Engineer: Let's open on the starting design, a minibinder aimed at the UPF0102 protein CSB21_02265 from Bacteria. The target sequence, which may be one domain of the protein, is: MNFFNKGLKAERFASGFLKKKGYKILETNFSSKFGEIDIIAKESDILCFIEVKYRKNRDFGLPEEFVDLRKQKKIIKTALYYLFVKNQDNINIRFDIVAVEKDLKGNFKARLIRNGFEADIE
The starting binder is: SKELKKSKRAYKRAKTILEALIEVFLALLAEYLEALKNGGKPSSKSEKALETAKKDKPSGRKKYLEKEKELEEQIEKDKKNGKGKDDD

Predicted complex (target, then binder):
């Protein structure tokens, strides 16, 4: 029995969008006791930990690329756990955001924000 | 200054990463010790993860200390250049 929700569909759309941008998808929905990461992928030699942000309402006041500090820390811990479990040493990593929304016709649209966590930590 | 703000940001990021490294390492160690306490053997996955975390923790500490030193140097440079009015 297949059960889908809007979050799962948005993540699948984001994966396809990233593939068109040249990313190689490694894993989706990686979980640990520290949190979850929606997509883990490579862009060239960079291992990217990607948060998919789904916007239900285009009038929402917060920038779609914003991830609060508490969520950032959870993603960082989960990424480190991933690196340790996969025995990944000396690899360049990056934290990206894919903002997903539906237009008025119900079609998904996406935007890629590379280094989404680096911009506003202070 | 613009340079001081950039150095502060790099320092805070390195500190956040080091704190996360330590927390993940301690959680992995606790899982390993709990397995031993119950008379069992830790999983091969658990042992591998702990070994990798042991290697990465010193590297994270080194990066943090480098960014701390860079920040201290930038603060001193700004003082010598008369830019010491950066209150943030």
């Amino acid at each position: 029995m297949n059960f889908f929700n809007k979050g799962l569909k948005a993540e699948r759309f984001a994966s396809g969008f990233l593939k068109k941008k040249g990313y190689k998808i490694l894993e989706t929905n990686f979980s640990s006791k520290f949190g979850e990461i929606d997509i883990i992928a490579k862009e060239s030699d960079i291992l990217c930990f990607i948060e998919v942000k789904y916007r239900k309402n285009r009038d929402f006041g917060l920038p779609e690329e914003f991830v609060d500090l508490r969520k950032q820390k959870k993603i960082i811990k989960t990424a480190l756990y991933y690196l340790f479990v996969k025995n990944q040493d000396n690899i360049n990593i990056r934290f990206d955001i894919v903002a997903v929304e539906k237009d008025l016709k119900g079609n998904f649209k996406a935007r890629l924000i590379r280094n989404g966590f680096e911009a506003d930590i202070e | 200054s613009k340079e001081l703000k950039k150095s502060k940001r790099a320092y805070k990021r390195a500190k956040t990463i080091l704190e996360a490294l330590i927390e993940v390492f301690l959680a992995l160690l606790a899982e390993y010790l709990e397995a031993l306490k119950n008379g069992g053997k830790p999983s091969s996955k658990s042992e591998k993860a702990l070994e990798t975390a042991k290697k990465d923790k010193p590297s994270g500490r080194k990066k943090y200390l480098e960014k701390e030193k860079e920040l201290e140097e930038q603060i001193e440079k700004d003082k010598k250049n008369g830019k010491g009015k950066d209150d943030d």
How does it sit?

Analyst: Two binder helices lie against the target. On helix 1, L21, V24, A27 and L28 meet a greasy patch made by the target's F34, L80, Y81 and F84, while E23 forms a salt bridge with the target's K77. On helix 2, K45, K48, A49, T52 and A53 lie along the target's F84, V85 and N87. F84 is the hub, touched from both helices. All of this is computed: the structures are models, and the binding outcomes are estimates from predicted interface quality that nobody has measured.

Engineer: Take A to P at position 20 first. A20 sits in the middle of helix 1 and only grazes the target's I76, K77 and L80. What does the replacement do?

Analyst: The design ranks far lower, so the starting design remains the incumbent. The model finds no reliable placement for the new version, leaving no new contacts to read. A likely reason is that proline disrupts helices, and this helix carries much of the interface.

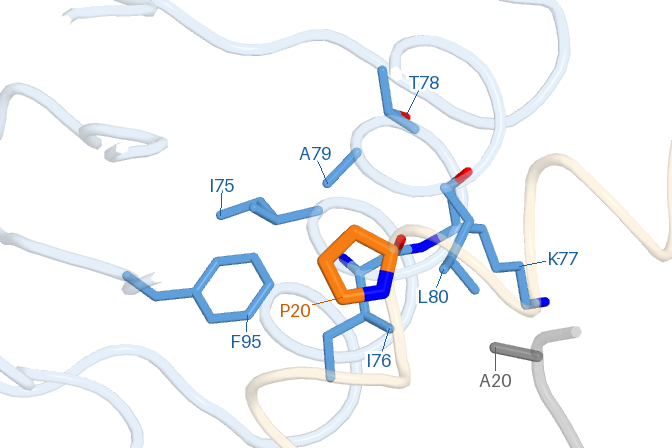
Close-up of A to P at position 20, laid onto the earlier design's pose, near the target's I76, K77 and L80, with the old side chain gray, the new one orange and the target's residues blue. Throughout, dashed lines are the polar contacts of just the one model drawn; the discussion ignores those that don't recur across predictions.

Engineer: Now two replacements together: V to I at position 24 and A to M at position 53. V24 on helix 1 touches the target's F34, K77, Y81 and F84; A53 on helix 2 rests against F84.

Analyst: This pair is predicted to bind much more weakly, and the incumbent stays. No dependable pose comes back. Both new side chains are larger, so crowding around F84 is a plausible cause, but the pair can't show which one matters.

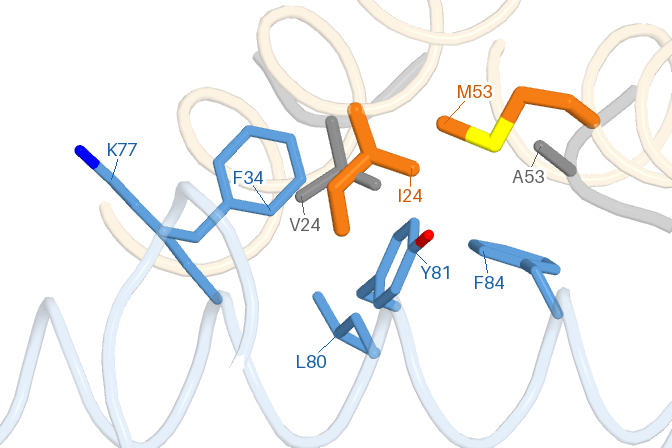
Close-up of V to I at position 24 and A to M at position 53, near the target's F34, Y81 and F84.

Engineer: What if I stays at position 24 but position 53 goes from A to Y? The old residues are the same two, V24 in the greasy patch and A53 on F84.

Analyst: Predicted affinity again decreases sharply, and nothing is carried forward. The binding mode is once more unresolved. Tyrosine is bulkier still than alanine, which fits the crowding idea, though the blame can't be divided here either.

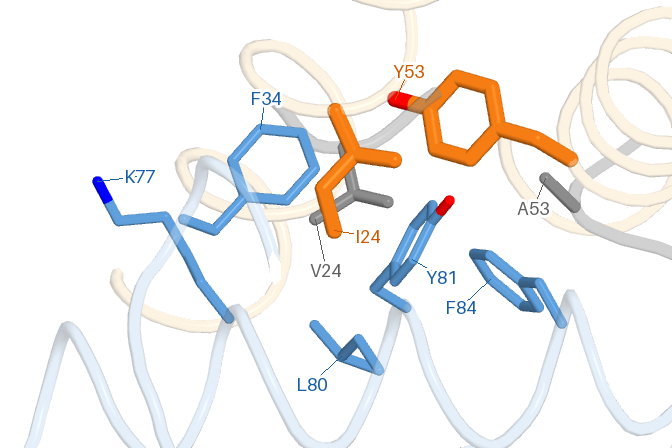
Close-up of V to I at position 24 and A to Y at position 53, near the target's F34, Y81 and F84.

Engineer: Then the opposite direction at 24: V to A, joined by A to P at position 53. The same contacts are at stake, with F34, K77, Y81 and F84 for V24 and F84 for A53.

Analyst: It is a far poorer predicted binder, so the incumbent holds. The model can't place it with confidence. Alanine offers less greasy surface and proline tends to break a helix; either could contribute.

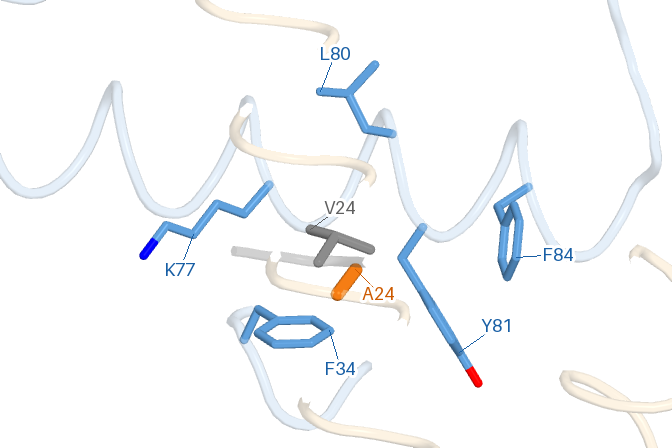
Close-up of V to A at position 24, near the target's F34, K77, Y81 and F84.

Engineer: Let's test position 24 by itself, with V to Q. That trades a greasy side chain for a polar one among F34, K77, Y81 and F84 of the target.

Analyst: The design drops far down the ranking, and valine is kept. There is no trustworthy pose, but this time a single replacement is responsible. Glutamine's polar end probably suits this largely aromatic, greasy surroundings poorly.

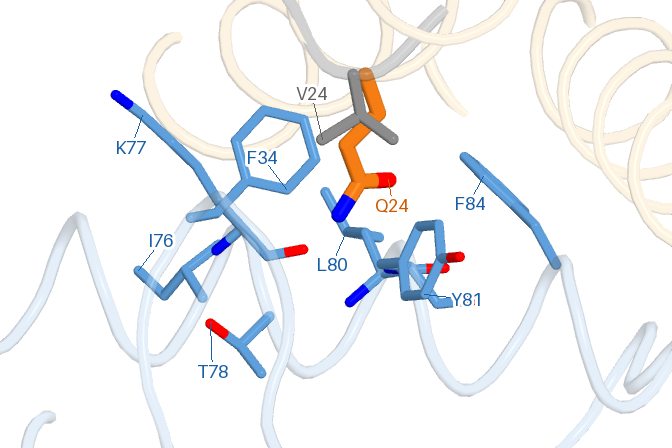
Close-up of V to Q at position 24, laid onto the earlier design's pose, near the target's F34, Y81 and F84.

Engineer: Next come K to R at position 12 and A to M at position 20. K12, on helix 1, has no steady contact with the target, and A20 just grazes I76, K77 and L80.

Analyst: Predicted affinity is essentially unchanged, so neither replacement is carried forward. M20 does settle against the target's K73, I76 and K77, while R12 still reaches nothing. Elsewhere, the binder's R13 gains a hydrogen bond to the backbone of the target's E118, E23 meets F34 and V24 meets L80. The contacts don't explain why these gains bring no predicted benefit.

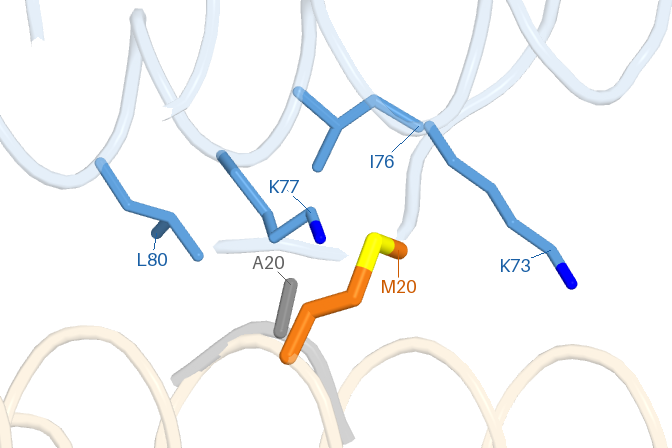
Close-up of A to M at position 20, near the target's K73, I76 and K77.

Engineer: On helix 2, consider K to P at position 45 with A to Q at position 53. K45 lies against the target's V85, and A53 against F84.

Analyst: The pair ranks far lower and is dropped. No confident arrangement emerges. Proline may disturb helix 2, and glutamine puts a larger, polar group beside F84, but the two effects can't be separated.

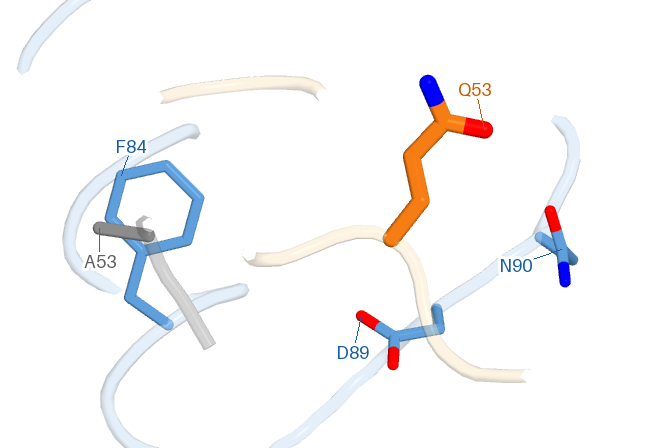
Close-up of A to Q at position 53, laid onto the earlier design's pose, near the target's F84, D89 and N90.

Engineer: How about A to F at position 49? This small helix 2 residue touches the target's F84 and V85.

Analyst: It is a poorer predicted binder, by a plain margin rather than a collapse, and the incumbent stays. The model gives no reliable pose. Phenylalanine is greasy enough for the neighborhood, so its size is the likelier problem.

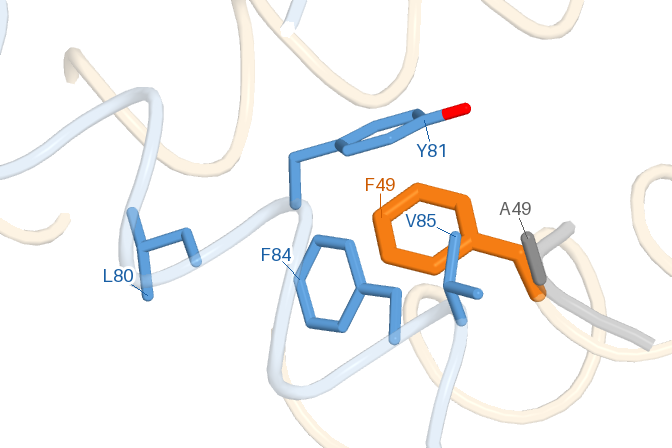
Close-up of A to F at position 49, laid onto the earlier design's pose, near the target's F84 and V85.

Engineer: Back on helix 1, take E to D at position 31. E31 comes only lightly near the target's K33.

Analyst: The ranking hardly moves, so E31 is retained. D31 does form a salt bridge with K33, as opposite charges can. Both residues are acidic, which may be why the predicted gain is negligible.

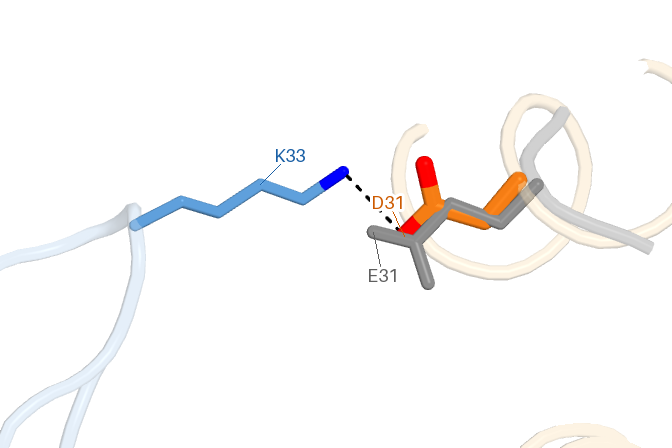
Close-up of E to D at position 31, near the target's K33.

Engineer: And K to A at position 55, on helix 2? The lysine has a slight contact with the target's D89.

Analyst: Predicted affinity stays about level, and the replacement isn't adopted. A55 has no steady contact with the target, while the binder's R13 picks up a hydrogen bond to the backbone of E118. Losing so light a contact probably costs little.

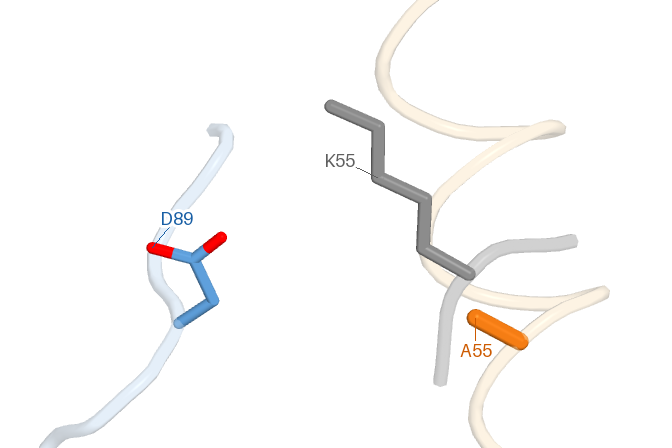
Close-up of K to A at position 55, near the target's D89.

Engineer: Now A to S at position 20 together with L to M at position 21. A20 grazes I76, K77 and L80; its neighbor L21 sits firmly against the target's L80 and F84.

Analyst: The design is predicted to bind more weakly, and both original residues stay. Its pose is uncertain. Serine adds polarity and methionine changes the shape of a greasy contact, yet nothing here says which one hurts.

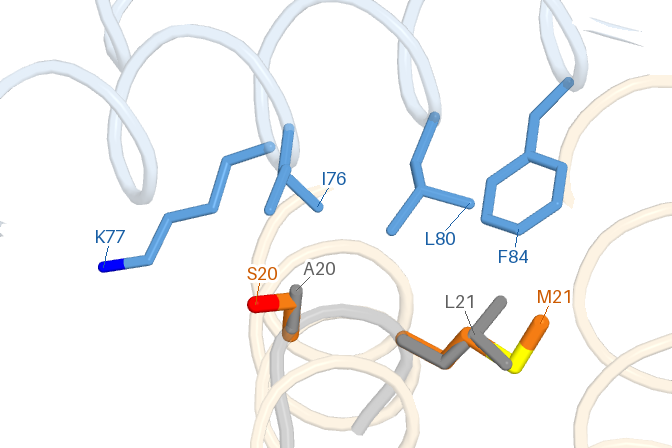
Close-up of L to M at position 21 and A to S at position 20, near the target's I76, K77, L80 and F84.

Engineer: Try position 20 alone again, A to K, from the same light contacts with I76, K77 and L80.

Analyst: Predicted affinity falls a long way, so the alanine remains. The model offers no dependable placement. The target has lysines at 73, 74 and 77 close by, so adding another positive charge probably brings repulsion.

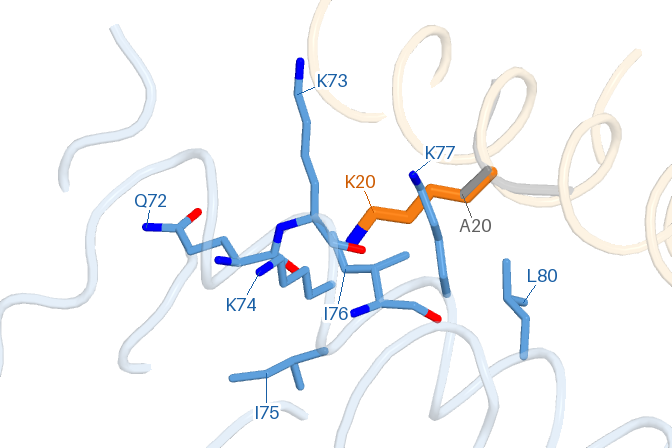
Close-up of A to K at position 20, laid onto the earlier design's pose, near the target's K73, K74, I76 and K77.

Engineer: Here is a pair that spans both helices: R to K at position 13 and D to A at position 56. R13 has no steady contact in the incumbent. D56 touches the target's F84 but sits near D89, which carries the same charge.

Analyst: This design ranks far higher and becomes the new incumbent, with both replacements carried forward. K13 forms a salt bridge with the target's E118, and A56 keeps its contact with F84 without the negative charge facing D89. V24 also reaches L80. There are losses: K45 leaves V85, A49 leaves F84, and T52 gives up its hydrogen bond to N87. Better charge matching is the likely reason, but the two replacements came together, so neither can claim the gain.

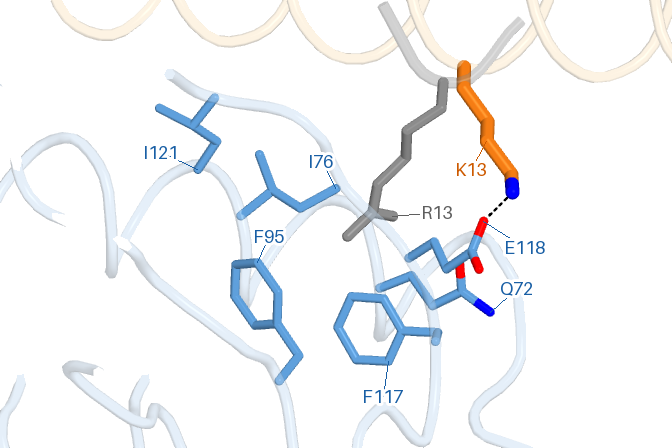
Close-up of R to K at position 13, near the target's E118, F117 and I121.

Engineer: From that new incumbent, replace K with Q at position 48 and A with T at position 53. K48 touches the target's N87, and A53 touches F84.

Analyst: It is predicted to bind far more weakly, so K48 and A53 stay. Q48 only brushes N87, while T53 still meets F84. A49 moves from V85 to F84, and T52 regains a hydrogen bond to N87. Those contacts don't account for so large a drop.

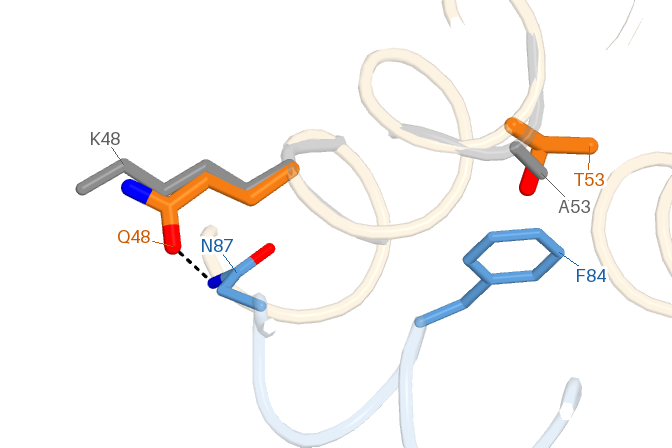
Close-up of K to Q at position 48 and A to T at position 53, near the target's F84 and N87.

Engineer: What about T to N at position 52? In the current incumbent, T52 rests on the target's F84 and makes no hydrogen bond.

Analyst: It is a better predicted binder, by a clear margin, and N52 joins the incumbent. N52 keeps the contact with F84 and adds hydrogen bonds to that residue's backbone and to N87. A49 touches F84 again as well. Asparagine's polar side chain probably suits a spot where it can form hydrogen bonds.

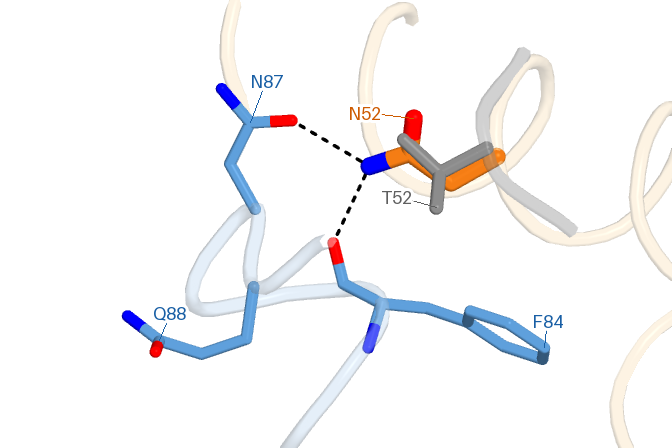
Close-up of T to N at position 52, near the target's F84, N87 and Q88.

Engineer: With N52 in place, return to position 20 for A to L. A20 now lies against the target's K77.

Analyst: The design ranks lower, and alanine holds its place. L20 itself touches more, meeting K73, I76 and K77. Its neighbors pay, though: T16 loses K73, L21 loses L80 and V24 loses Y81. The added bulk may be displacing better-placed side chains.

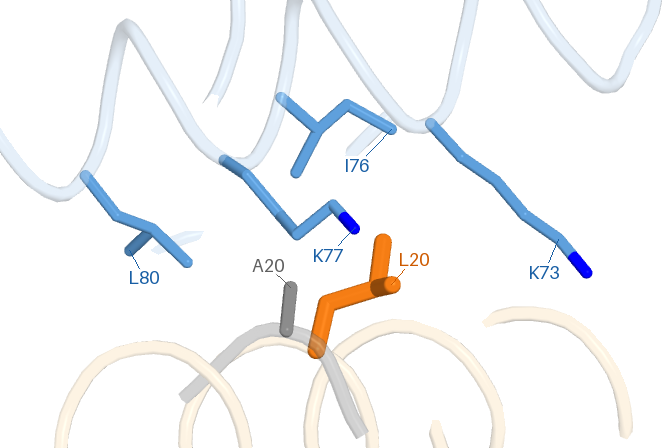
Close-up of A to L at position 20, near the target's K73, I76, K77 and L80.

Engineer: Two tryptophans now: V to W at position 24 and K to W at position 45. V24 touches F34, K77, Y81 and F84, and K45 is back against V85.

Analyst: Predicted affinity decreases severely, so both are rejected. The pose can't be trusted. Tryptophan is aromatic like much of the patch, but it is also very large, so lack of room is a reasonable guess. The pair leaves the contributions mixed.

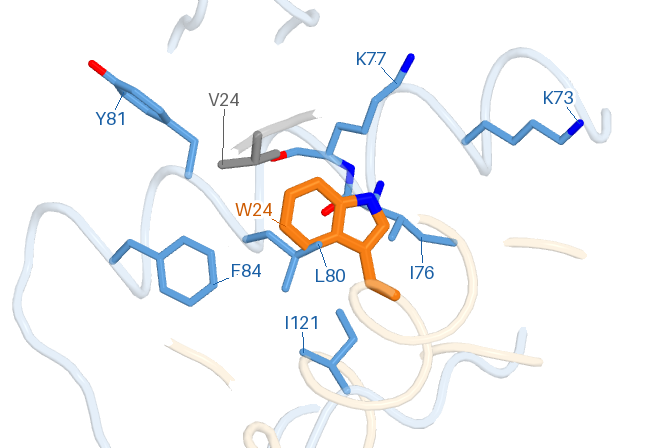
Close-up of V to W at position 24, laid onto the earlier design's pose, near the target's L80, Y81 and F84.

Engineer: And N to E at position 52? N52 touches F84 and holds hydrogen bonds to its backbone and to N87.

Analyst: This one is predicted to bind more weakly, so N52 stays. E52 still touches F84, but both hydrogen bonds are gone and its negative charge lies close to the target's D89. Repulsion between like charges is a likely contributor.

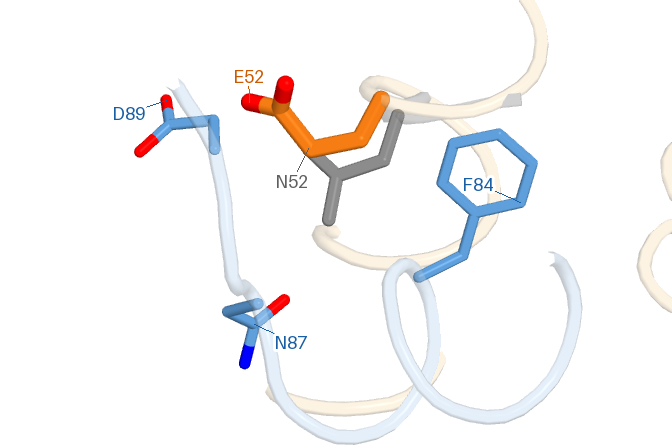
Close-up of N to E at position 52, near the target's F84, N87 and D89.

Engineer: So which design stands as the overall best?

Analyst: The one carrying K13, N52 and A56, which ranks far above the start. Its sequence is: SKELKKSKRAYKKAKTILEALIEVFLALLAEYLEALKNGGKPSSKSEKALENAKKAKPSGRKKYLEKEKELEEQIEKDKKNGKGKDDD

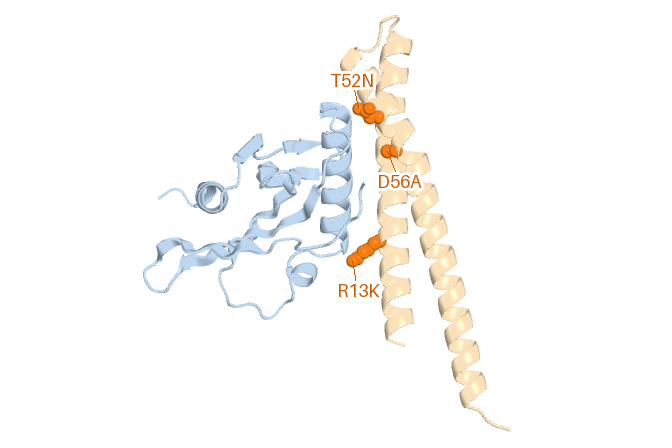
The whole final complex, with the target pale blue, the binder pale orange and the side chains that differ from the start shown as orange spheres.

Engineer: What does this target want from a binder?

Analyst: The predictions favor a greasy helix 1 face, with V24, L21, A27 and L28 against F34, L80, Y81 and F84. Valine is the best residue seen at 24. Glutamine alone fails there, while the smaller and larger choices failed only in company, so their verdict is less certain.

At 20, small and uncharged looks safest. Proline and lysine fare very badly, leucine does worse, and methionine is neutral alongside another replacement; serine was tried only with a change at 21.

Charge should answer charge: E23 pairs with K77, and K13 with E118. Near D89, avoid negative side chains. E52 supports that directly, while the benefit of A56 can't be separated from K13's.

On helix 2, position 52 favors asparagine, which can hydrogen-bond beside F84 and N87. Alanine suits 49, where phenylalanine is worse. Keeping A53, K45 and K48 is also favored, but more tentatively, because every replacement there came with another.

Finally, an added contact is not automatically a gain. D31 and M20 both made new ones without improving the predicted binding.